# Fitting a nanobody to a bacterial ATPase

One lysine stands out at this site on an ATPase from Eubacteriales. It supplies the only positive charge on a surface of helices, loops and a little strand, rich in alanine, leucine and glycine.

The target sequence: MNKTAKTDNFLKAIKKYADEQRNAMRTEVEQLKEEKIKEAEKKAKYDSEKLIKDKLEAKRNEETSRLAKLTQEGQKKLFLERAEMTDSVFKKAEEKLALYTKTAEYSEKLMESAKNVAALFGGESCTLYLNEKDMDFADKIKTLFVGETEVCTDKTIKIGGLKGYCKTLSIVADETLDSKLGAQREWFIENSGLSVL

The starting nanobody: QVQLVESGGGLVQAGGSLRLSCAASGFTYGNAVMHWYRQAPGKEREWVAAIMWSGGSTHYADSVKGRFTISRDNAKNTVYLQMNSLKPEDTAVYYCNVHLIDDDNEPHQYWGQGTQVTVSA

A model of the two together, with the target as the first chain:
């Protein structure tokens, strides 16, 4: 066999091996390139979907805030109108009560309230509170009480009536017109149909 | 003649409830105030609650606020004391009482005979 023929077959085998290694490396590079393209496509899709979602959420929040503001403004208007109406009604009631406190019917009611308080305290010592204008009744009111009774002015009683305190029993008896008017105001606010929709 | 008759007393376990009744007769109710008092063994008589006949206003001693309720039935001339969340310290003889001021401005008090309430631990 010629030595030249063996050498040619050996060189062909080396070249074939080298070509196979270059093709394998080229295939690996194309696979890595394809993977990076797919990763970039996934990121672009995610970023696009996130942007759309974020814009829709921002628009939704903006509309929710706008509707809340309109509702709040409407509620404020309604509240102010109800407050003005209530104040007008109870200012007129207070004026009528002030006139009532000048009548004989008031003095009779004041004595009846004093009798009720006297019965509640049962002869125990007490302190009574009146508006300054009603202090002319103090001596007459005292005659209804058997226990030691002090009659004082109380600036918180602006309309009239009487309030009593018995320390021994720890009882406050409030027969004032001020308290009764305040209770009617609270009832009116709750039951007028103007406070709830 | 004024008569006050208590009923509804008894033995009850702590945390239980009783309802006392006081049937009243023989006076005009206008300025009258109905009271409950109690007296434990060896202690002074203690005021418990009051109801004003006119207007129905109620008053309570601090020791019973939120647990006891005084009420009335005008048709039956009867005052009630609903006692809830009873404690051994509530053990006493419970007395019905009426206070009134007559037309001559004289005070009058009338007492019932009492009903025993016993609260066991």
């Amino acid at each position: 066999m010629n030595k030249t023929a063996k050498t040619d077959n050996f060189l062909k085998a080396i070249k074939k091996y080298a070509d196979e290694q270059r093709n394998a490396m080229r295939t690996e590079v194309e696979q890595l390139k394809e993977e990076k393209i797919k990763e970039a496509e996934k990121k672009a899709k995610y970023d696009s979907e996130k942007l759309i979602k974020d814009k829709l959420e921002a628009k939704r929040n903006e509309e929710t805030s706008r509707l809340a503001k309109l509702t709040q403004e409407g509620q404020k208007k309604l509240f102010l109108e109800r407050a003005e109406m209530t104040d007008s009604v109870f200012k007129k009631a207070e004026e009528k009560l002030a006139l009532y406190t000048k009548t004989a019917e008031y003095s009779e009611k004041l004595m009846e309230s004093a009798k009720n308080v006297a019965a509640l305290f049962g002869g125990e010592s007490c302190t009574l509170y009146l508006n300054e204008k009603d202090m002319d009744f103090a001596d007459k009111i005292k005659t209804l009480f058997v226990g030691e009774t002090e009659v004082c002015t109380d600036k918180t009683i602006k309309i009239g009536g009487l309030k009593g305190y018995c320390k021994t029993l720890s009882i406050v008896a409030d027969e004032t017109l001020d308290s009764k008017l305040g209770a009617q105001r609270e009832w009116f606010i709750e039951n007028s149909g103007l406070s709830v929709l | 003649q004024v008569q006050l008759v208590e009923s509804g007393g008894g033995l009850v376990q702590a945390g239980g409830s009783l309802r006392l009744s006081c049937a009243a007769s023989g006076f005009t109710y206008g300025n009258a105030v109905m009271h409950w008092y109690r007296q434990a063994p060896g202690k002074e008589r203690e005021w418990v609650a009051a109801i004003m006949w006119s207007g129905g206003s109620t008053h309570y001693a601090d020791s019973v606020k939120g647990r006891f309720t005084i009420s009335r039935d005008n048709a039956k001339n009867t005052v009630y004391l609903q006692m809830n969340s009873l404690k051994p310290e509530d053990t006493a003889v419970y007395y019905c009482n009426v206070h009134l001021i007559d037309d001559d401005n004289e005070p009058h008090q009338y007492w019932g005979q009492g009903t025993q309430v016993t609260v066991s631990a």

All structures and binding outcomes here come from prediction, not measurement. Numbering is sequential along each chain and follows no antibody scheme. Every swap is made in the binder and judged against the running best.

## Round 1: V to I at position 33, I to P at position 101

V33 in CDR1 rests on target A119 and L120, and I101 in CDR3 on target A118. Given both swaps, the binder is predicted to bind worse. No reliable pose emerges, and the effects of extra bulk and a constrained backbone cannot be separated. We keep the starting design.

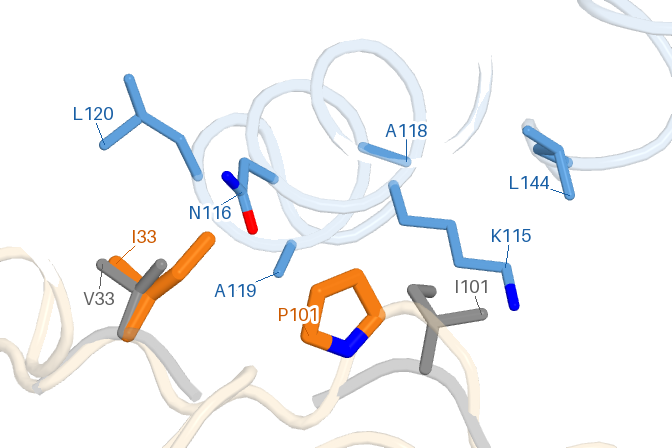
V to I at position 33 and I to P at position 101, overlaid on the earlier pose near target A118, A119 and L120, with old side chains gray, new ones orange and target residues blue. In every panel, a dashed line is a polar contact in that particular model; the description keeps to bonds found in a majority of the models.

## Round 2: L to H at position 100, I to L at position 101

In CDR3, L100 grazes target A119 while I101 meets target A118. Bearing these swaps, the binder is modelled to bind less strongly, so both are dropped. Its placement is too uncertain to show why.

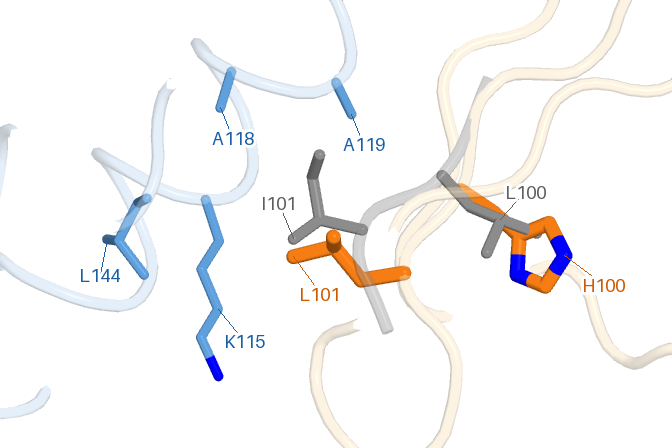
L to H at position 100 and I to L at position 101, overlaid on the earlier pose near target A118 and A119.

## Round 3: S to E at position 54

S54 in CDR2 just brushes target N116. The glutamate variant is predicted to bind less strongly and is set aside. It finds no dependable pose, though its charge may be unwelcome here.

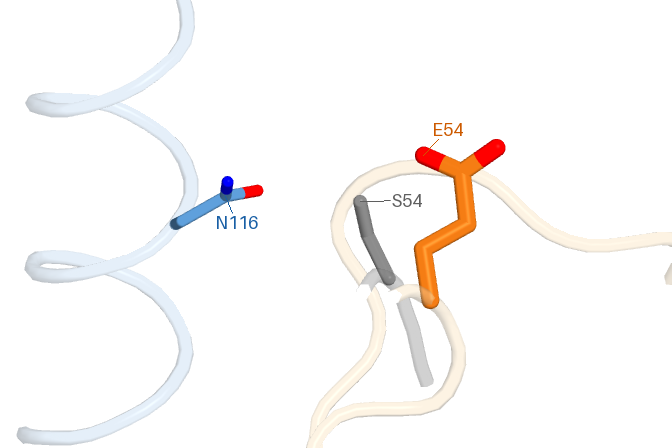
S to E at position 54, overlaid on the earlier pose beside target N116.

## Round 4: I to L at position 101

I101, against target A118, now changes alone. With this swap, recognition is expected to deteriorate, so isoleucine stays. The new contacts are uncertain, but since these residues are isomers, shape probably matters, perhaps through branching close to the backbone.

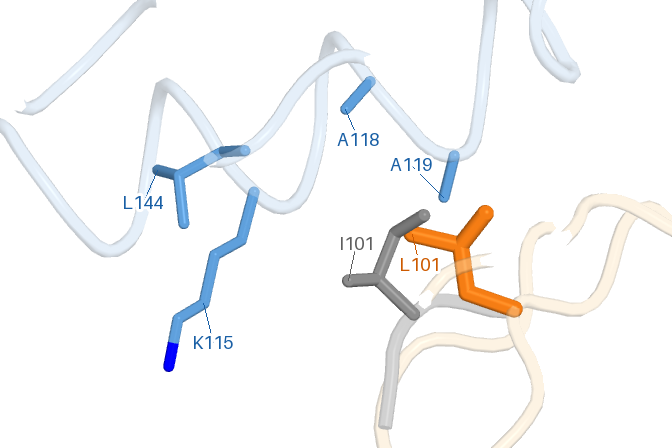
I to L at position 101, near target K115, A118, A119 and L144.

## Round 5: H to Q at position 99, I to V at position 101

H99 in CDR3 lies against target A119 and G122 and hydrogen bonds to the A119 backbone, while I101 contacts target A118. In the prediction, the pair disfavors complex formation and is discarded. The pose is unresolved. Losing the ring may hurt, but neither swap is isolated.

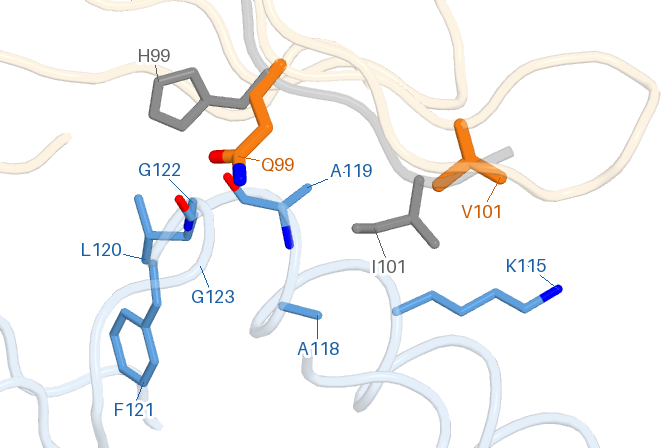
H to Q at position 99 and I to V at position 101, overlaid on the earlier pose near target A118, A119 and G122.

## Round 6: P to I at position 107

P107 in CDR3 sits against target V146. Isoleucine is expected to weaken the complex, so proline remains. No trustworthy pose results. Both are nonpolar, which suggests that proline's shape or its restraint on the loop matters.

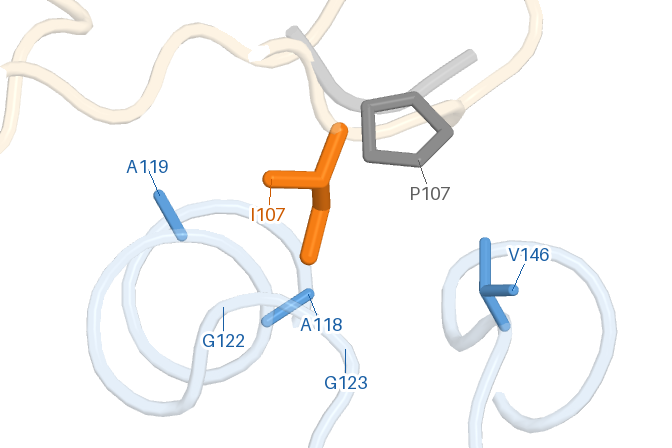
P to I at position 107, overlaid on the earlier pose near target G122, G123 and V146.

## Round 7: N to D at position 31

N31 in CDR1 leans on target K115. If given aspartate, the binder is predicted to bind worse, and we keep asparagine. No salt bridge to the lysine can be established from the uncertain pose. Nearby target E112 may repel the acid.

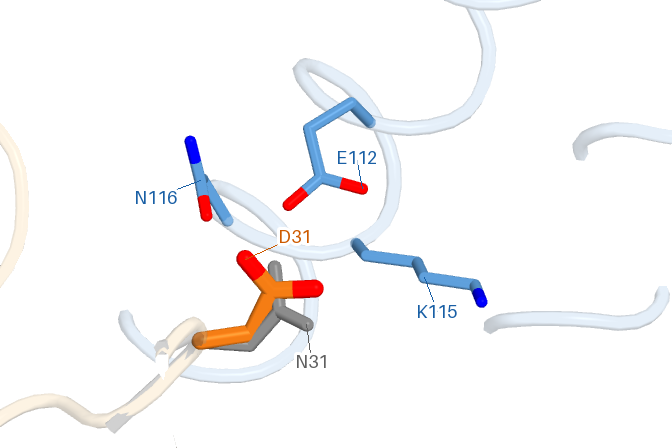
N to D at position 31, overlaid on the earlier pose near target E112, K115 and N116.

## Round 8: V to M at position 33, H to L at position 99

V33 covers target A119 and L120, while H99 meets target A119 and G122, bonding to the former's backbone. With both swaps, computed binding is weaker, and neither is kept. The binder has no clear placement. Leucine's side chain cannot hydrogen bond and methionine may crowd the helix, so either could be responsible.

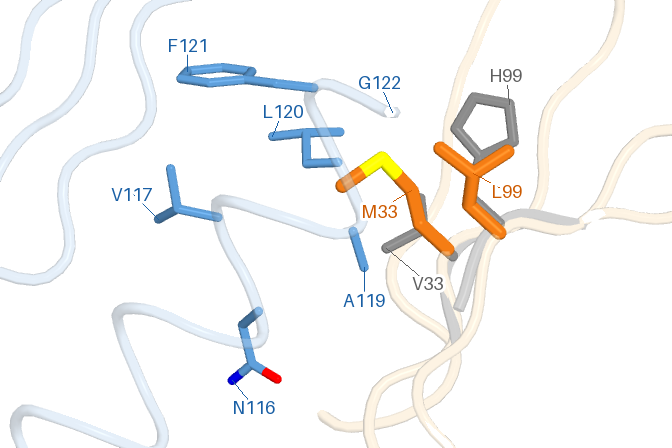
V to M at position 33 and H to L at position 99, overlaid on the earlier pose near target A119, L120 and G122.

## Round 9: H to V at position 35

H35 in CDR1 touches target L120. The valine variant is predicted to bind less strongly and is dropped. Its contacts cannot be assigned, but valine may be too short to replace the ring.

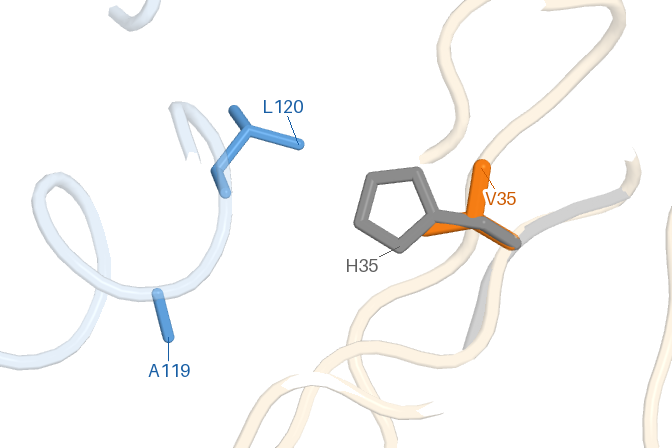
H to V at position 35, overlaid on the earlier pose near target A119 and L120.

## Round 10: S to D at position 54

S54 makes only glancing contact with target N116. Should it become aspartate, recognition is expected to deteriorate, leaving the starting design as the running best. There is no convincing pose. Both acids fare worse here, perhaps through repulsion from target E112.

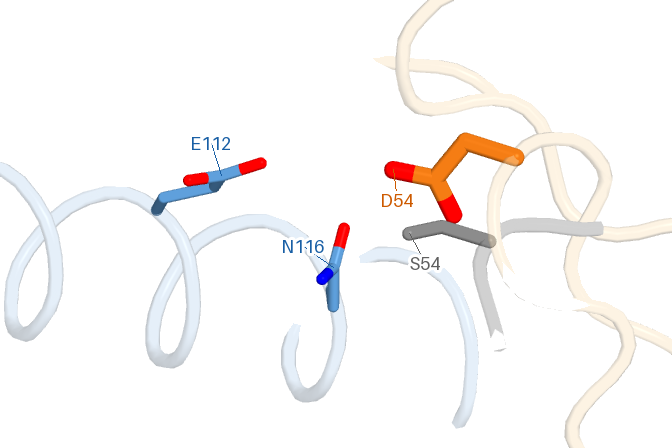
S to D at position 54, near target E112 and N116.

## Round 11: M to K at position 52, I to V at position 101

M52 in CDR2 lies across target N116 and L120, and I101 against target A118. The pair is computed to strongly favor complex formation and gives a new running best.

K52 has no persistent target contact, and V101 now meets target K115. Elsewhere, framework Y37 gains a hydrogen bond to target E124, and P107 reaches target L144. The binder seems to settle differently, but neither swap can claim the credit alone, and the same valine was part of the losing pair in round 5.

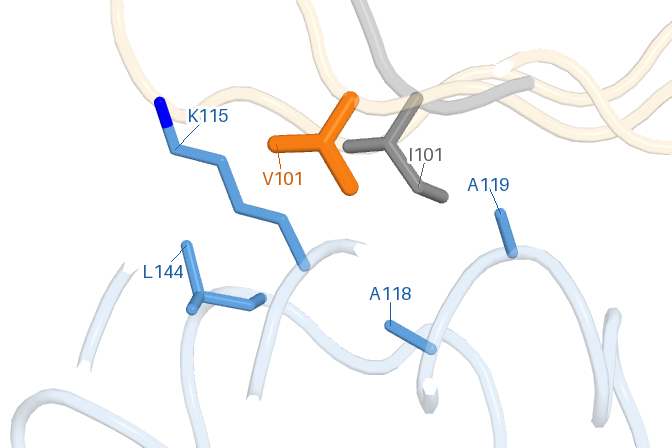
I to V at position 101, near target K115, A118, A119 and L144.

## Round 12: N to R at position 105

In the running best, N105 of CDR3 hydrogen bonds to target K115 and rests on target L144. Arginine is expected to weaken the complex greatly and is rejected.

R105 finds no lasting partner. Binder D103 gains a salt bridge to target K115, but binder W47, H59 and H99 lose their contacts with target I171, L120 and A119, respectively. A long cation near the lysine may shift the whole binder, at a cost the salt bridge cannot repay.

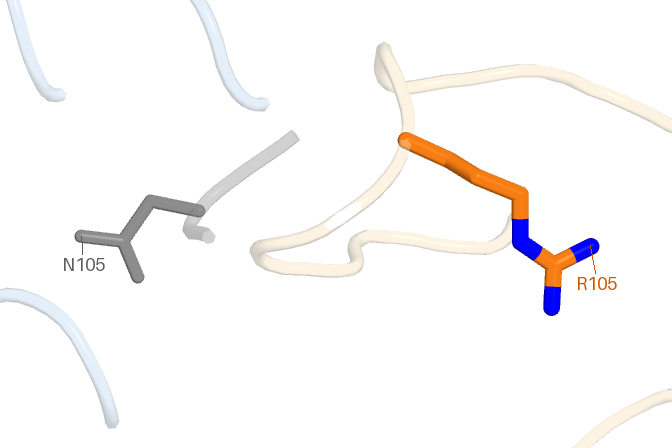
N to R at position 105, with the old binder overlaid on the new pose and no target residue close enough to draw.

## Round 13: H to Y at position 99

H99 currently contacts target A119 and G122. Given tyrosine, the binder is predicted to bind better and becomes the running best.

Y99 keeps those contacts, adds target A118, G123 and V146, and hydrogen bonds to the backbone of target L144 and V146. Binder H35 now touches target G122, and binder Q109 bonds to that glycine's backbone. Alanines and glycines plausibly leave room for the larger ring, whose hydroxyl can both donate and accept hydrogen bonds.

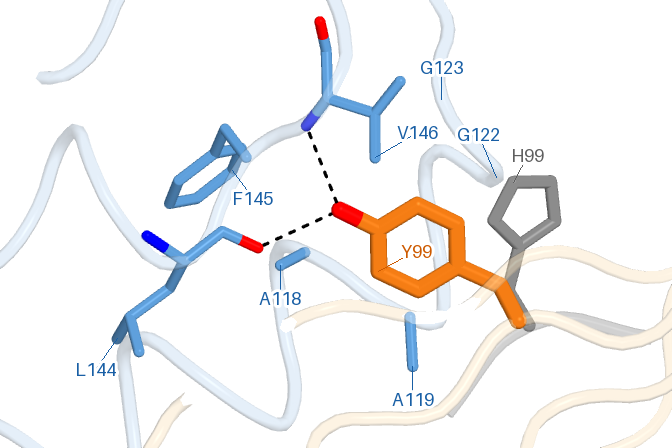
H to Y at position 99, among target A118, A119, G122, G123, L144 and V146.

## Round 14: S to T at position 57

S57 in CDR2 has no regular contact with the target. Bearing threonine, the binder has about the same predicted binding strength, so serine stays. T57 does not engage the target either, and its extra methyl presumably has nothing to rest on.

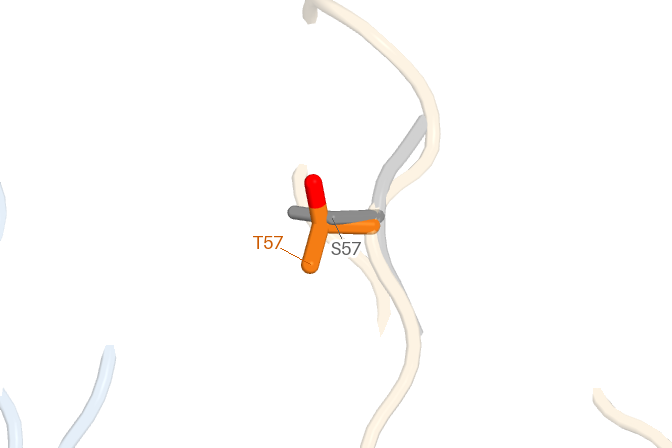
S to T at position 57, with no target residue close enough to draw.

## Round 15: L to F at position 100

L100 in CDR3 has no sustained target contact in the running best. The phenylalanine variant is predicted to bind more strongly and is carried forward. F100 also stays off the target, so contacts do not explain the gain. The ring might help support the loop's conformation.

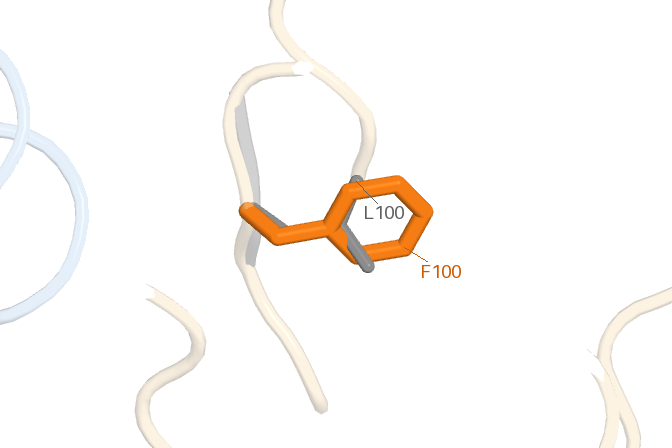
L to F at position 100, with no target residue within drawing range.

## Round 16: Y to H at position 99

Y99 nestles among target A118, A119, G122, G123 and V146, bonding to the backbone of L144 and V146. Should histidine return, recognition is expected to deteriorate, so tyrosine stays.

H99 touches target A119 and G122 and bonds to the G123 backbone, while binder Q109 loses its bond to target G122. This mirrors round 13 and supports the idea that tyrosine's reach matters.

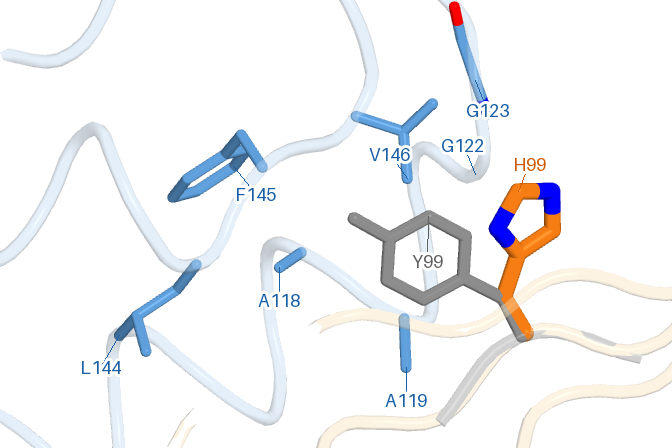
Y to H at position 99, among target A119, G122, G123, L144 and V146.

## Round 17: H to K at position 35

H35 now hydrogen bonds to the backbone of target A119 and lies against target G122. Lysine is computed to strongly disfavor complex formation and is not kept.

K35 bonds to the backbone of target L120 instead, and binder Q109 loses its hold on target G122. Since valine also fared worse, this position seems to prefer a compact ring that can both pack and hydrogen bond.

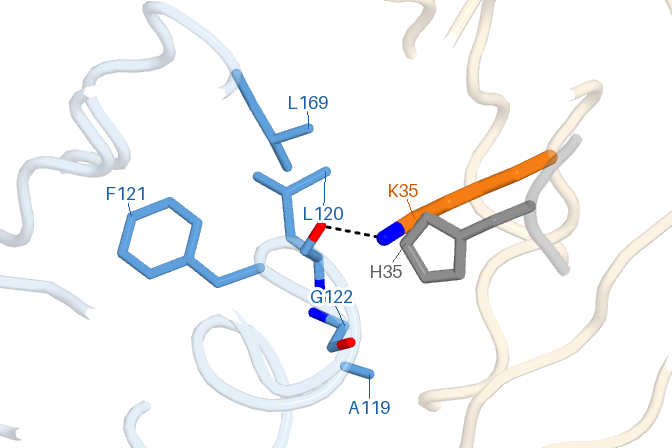
H to K at position 35, near target A119, L120 and G122.

## The final design

The overall best comes from round 15 and is predicted to bind far better than the start, with a confidently modelled interface. It carries M to K at position 52, H to Y at position 99, L to F at position 100 and I to V at position 101.

Its sequence: QVQLVESGGGLVQAGGSLRLSCAASGFTYGNAVMHWYRQAPGKEREWVAAIKWSGGSTHYADSVKGRFTISRDNAKNTVYLQMNSLKPEDTAVYYCNVYFVDDDNEPHQYWGQGTQVTVSA

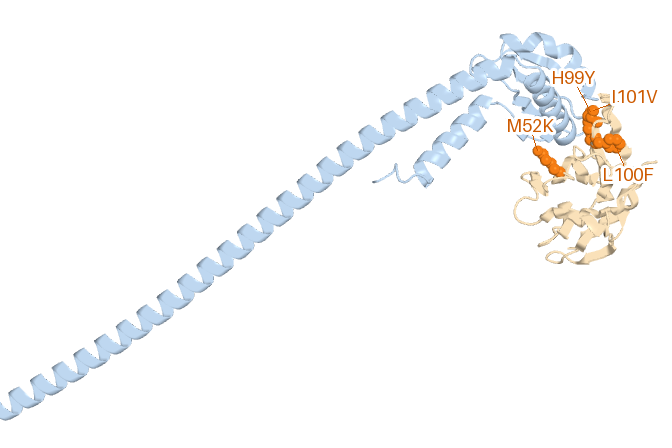
The final complex, with the target pale blue, the binder pale orange and side chains that differ from the start as orange spheres.

## What this target wants

The predictions favor a binder that packs closely against the target's alanines and glycines and hydrogen bonds to its accessible backbone. Tyrosine at position 99 does both, supported by histidine at 35 and glutamine at 109.

Around them, binder V33, W47 and H59 cover the nonpolar patch of target L120, L169 and I171, and binder P107 meets target L144 and V146. Binder N105 and Y37 offer neutral hydrogen bonding groups to target K115 and E124, respectively. The models also favor lysine at 52 paired with valine at 101, and phenylalanine at 100, although of these only the valine steadily touches the target.

The predictions argue against acids at 31 and 54, valine or lysine at 35, leucine at 101, arginine at 105 and isoleucine at 107. On this surface, they reward close fit and neutral hydrogen bonds more than new charges placed against the target.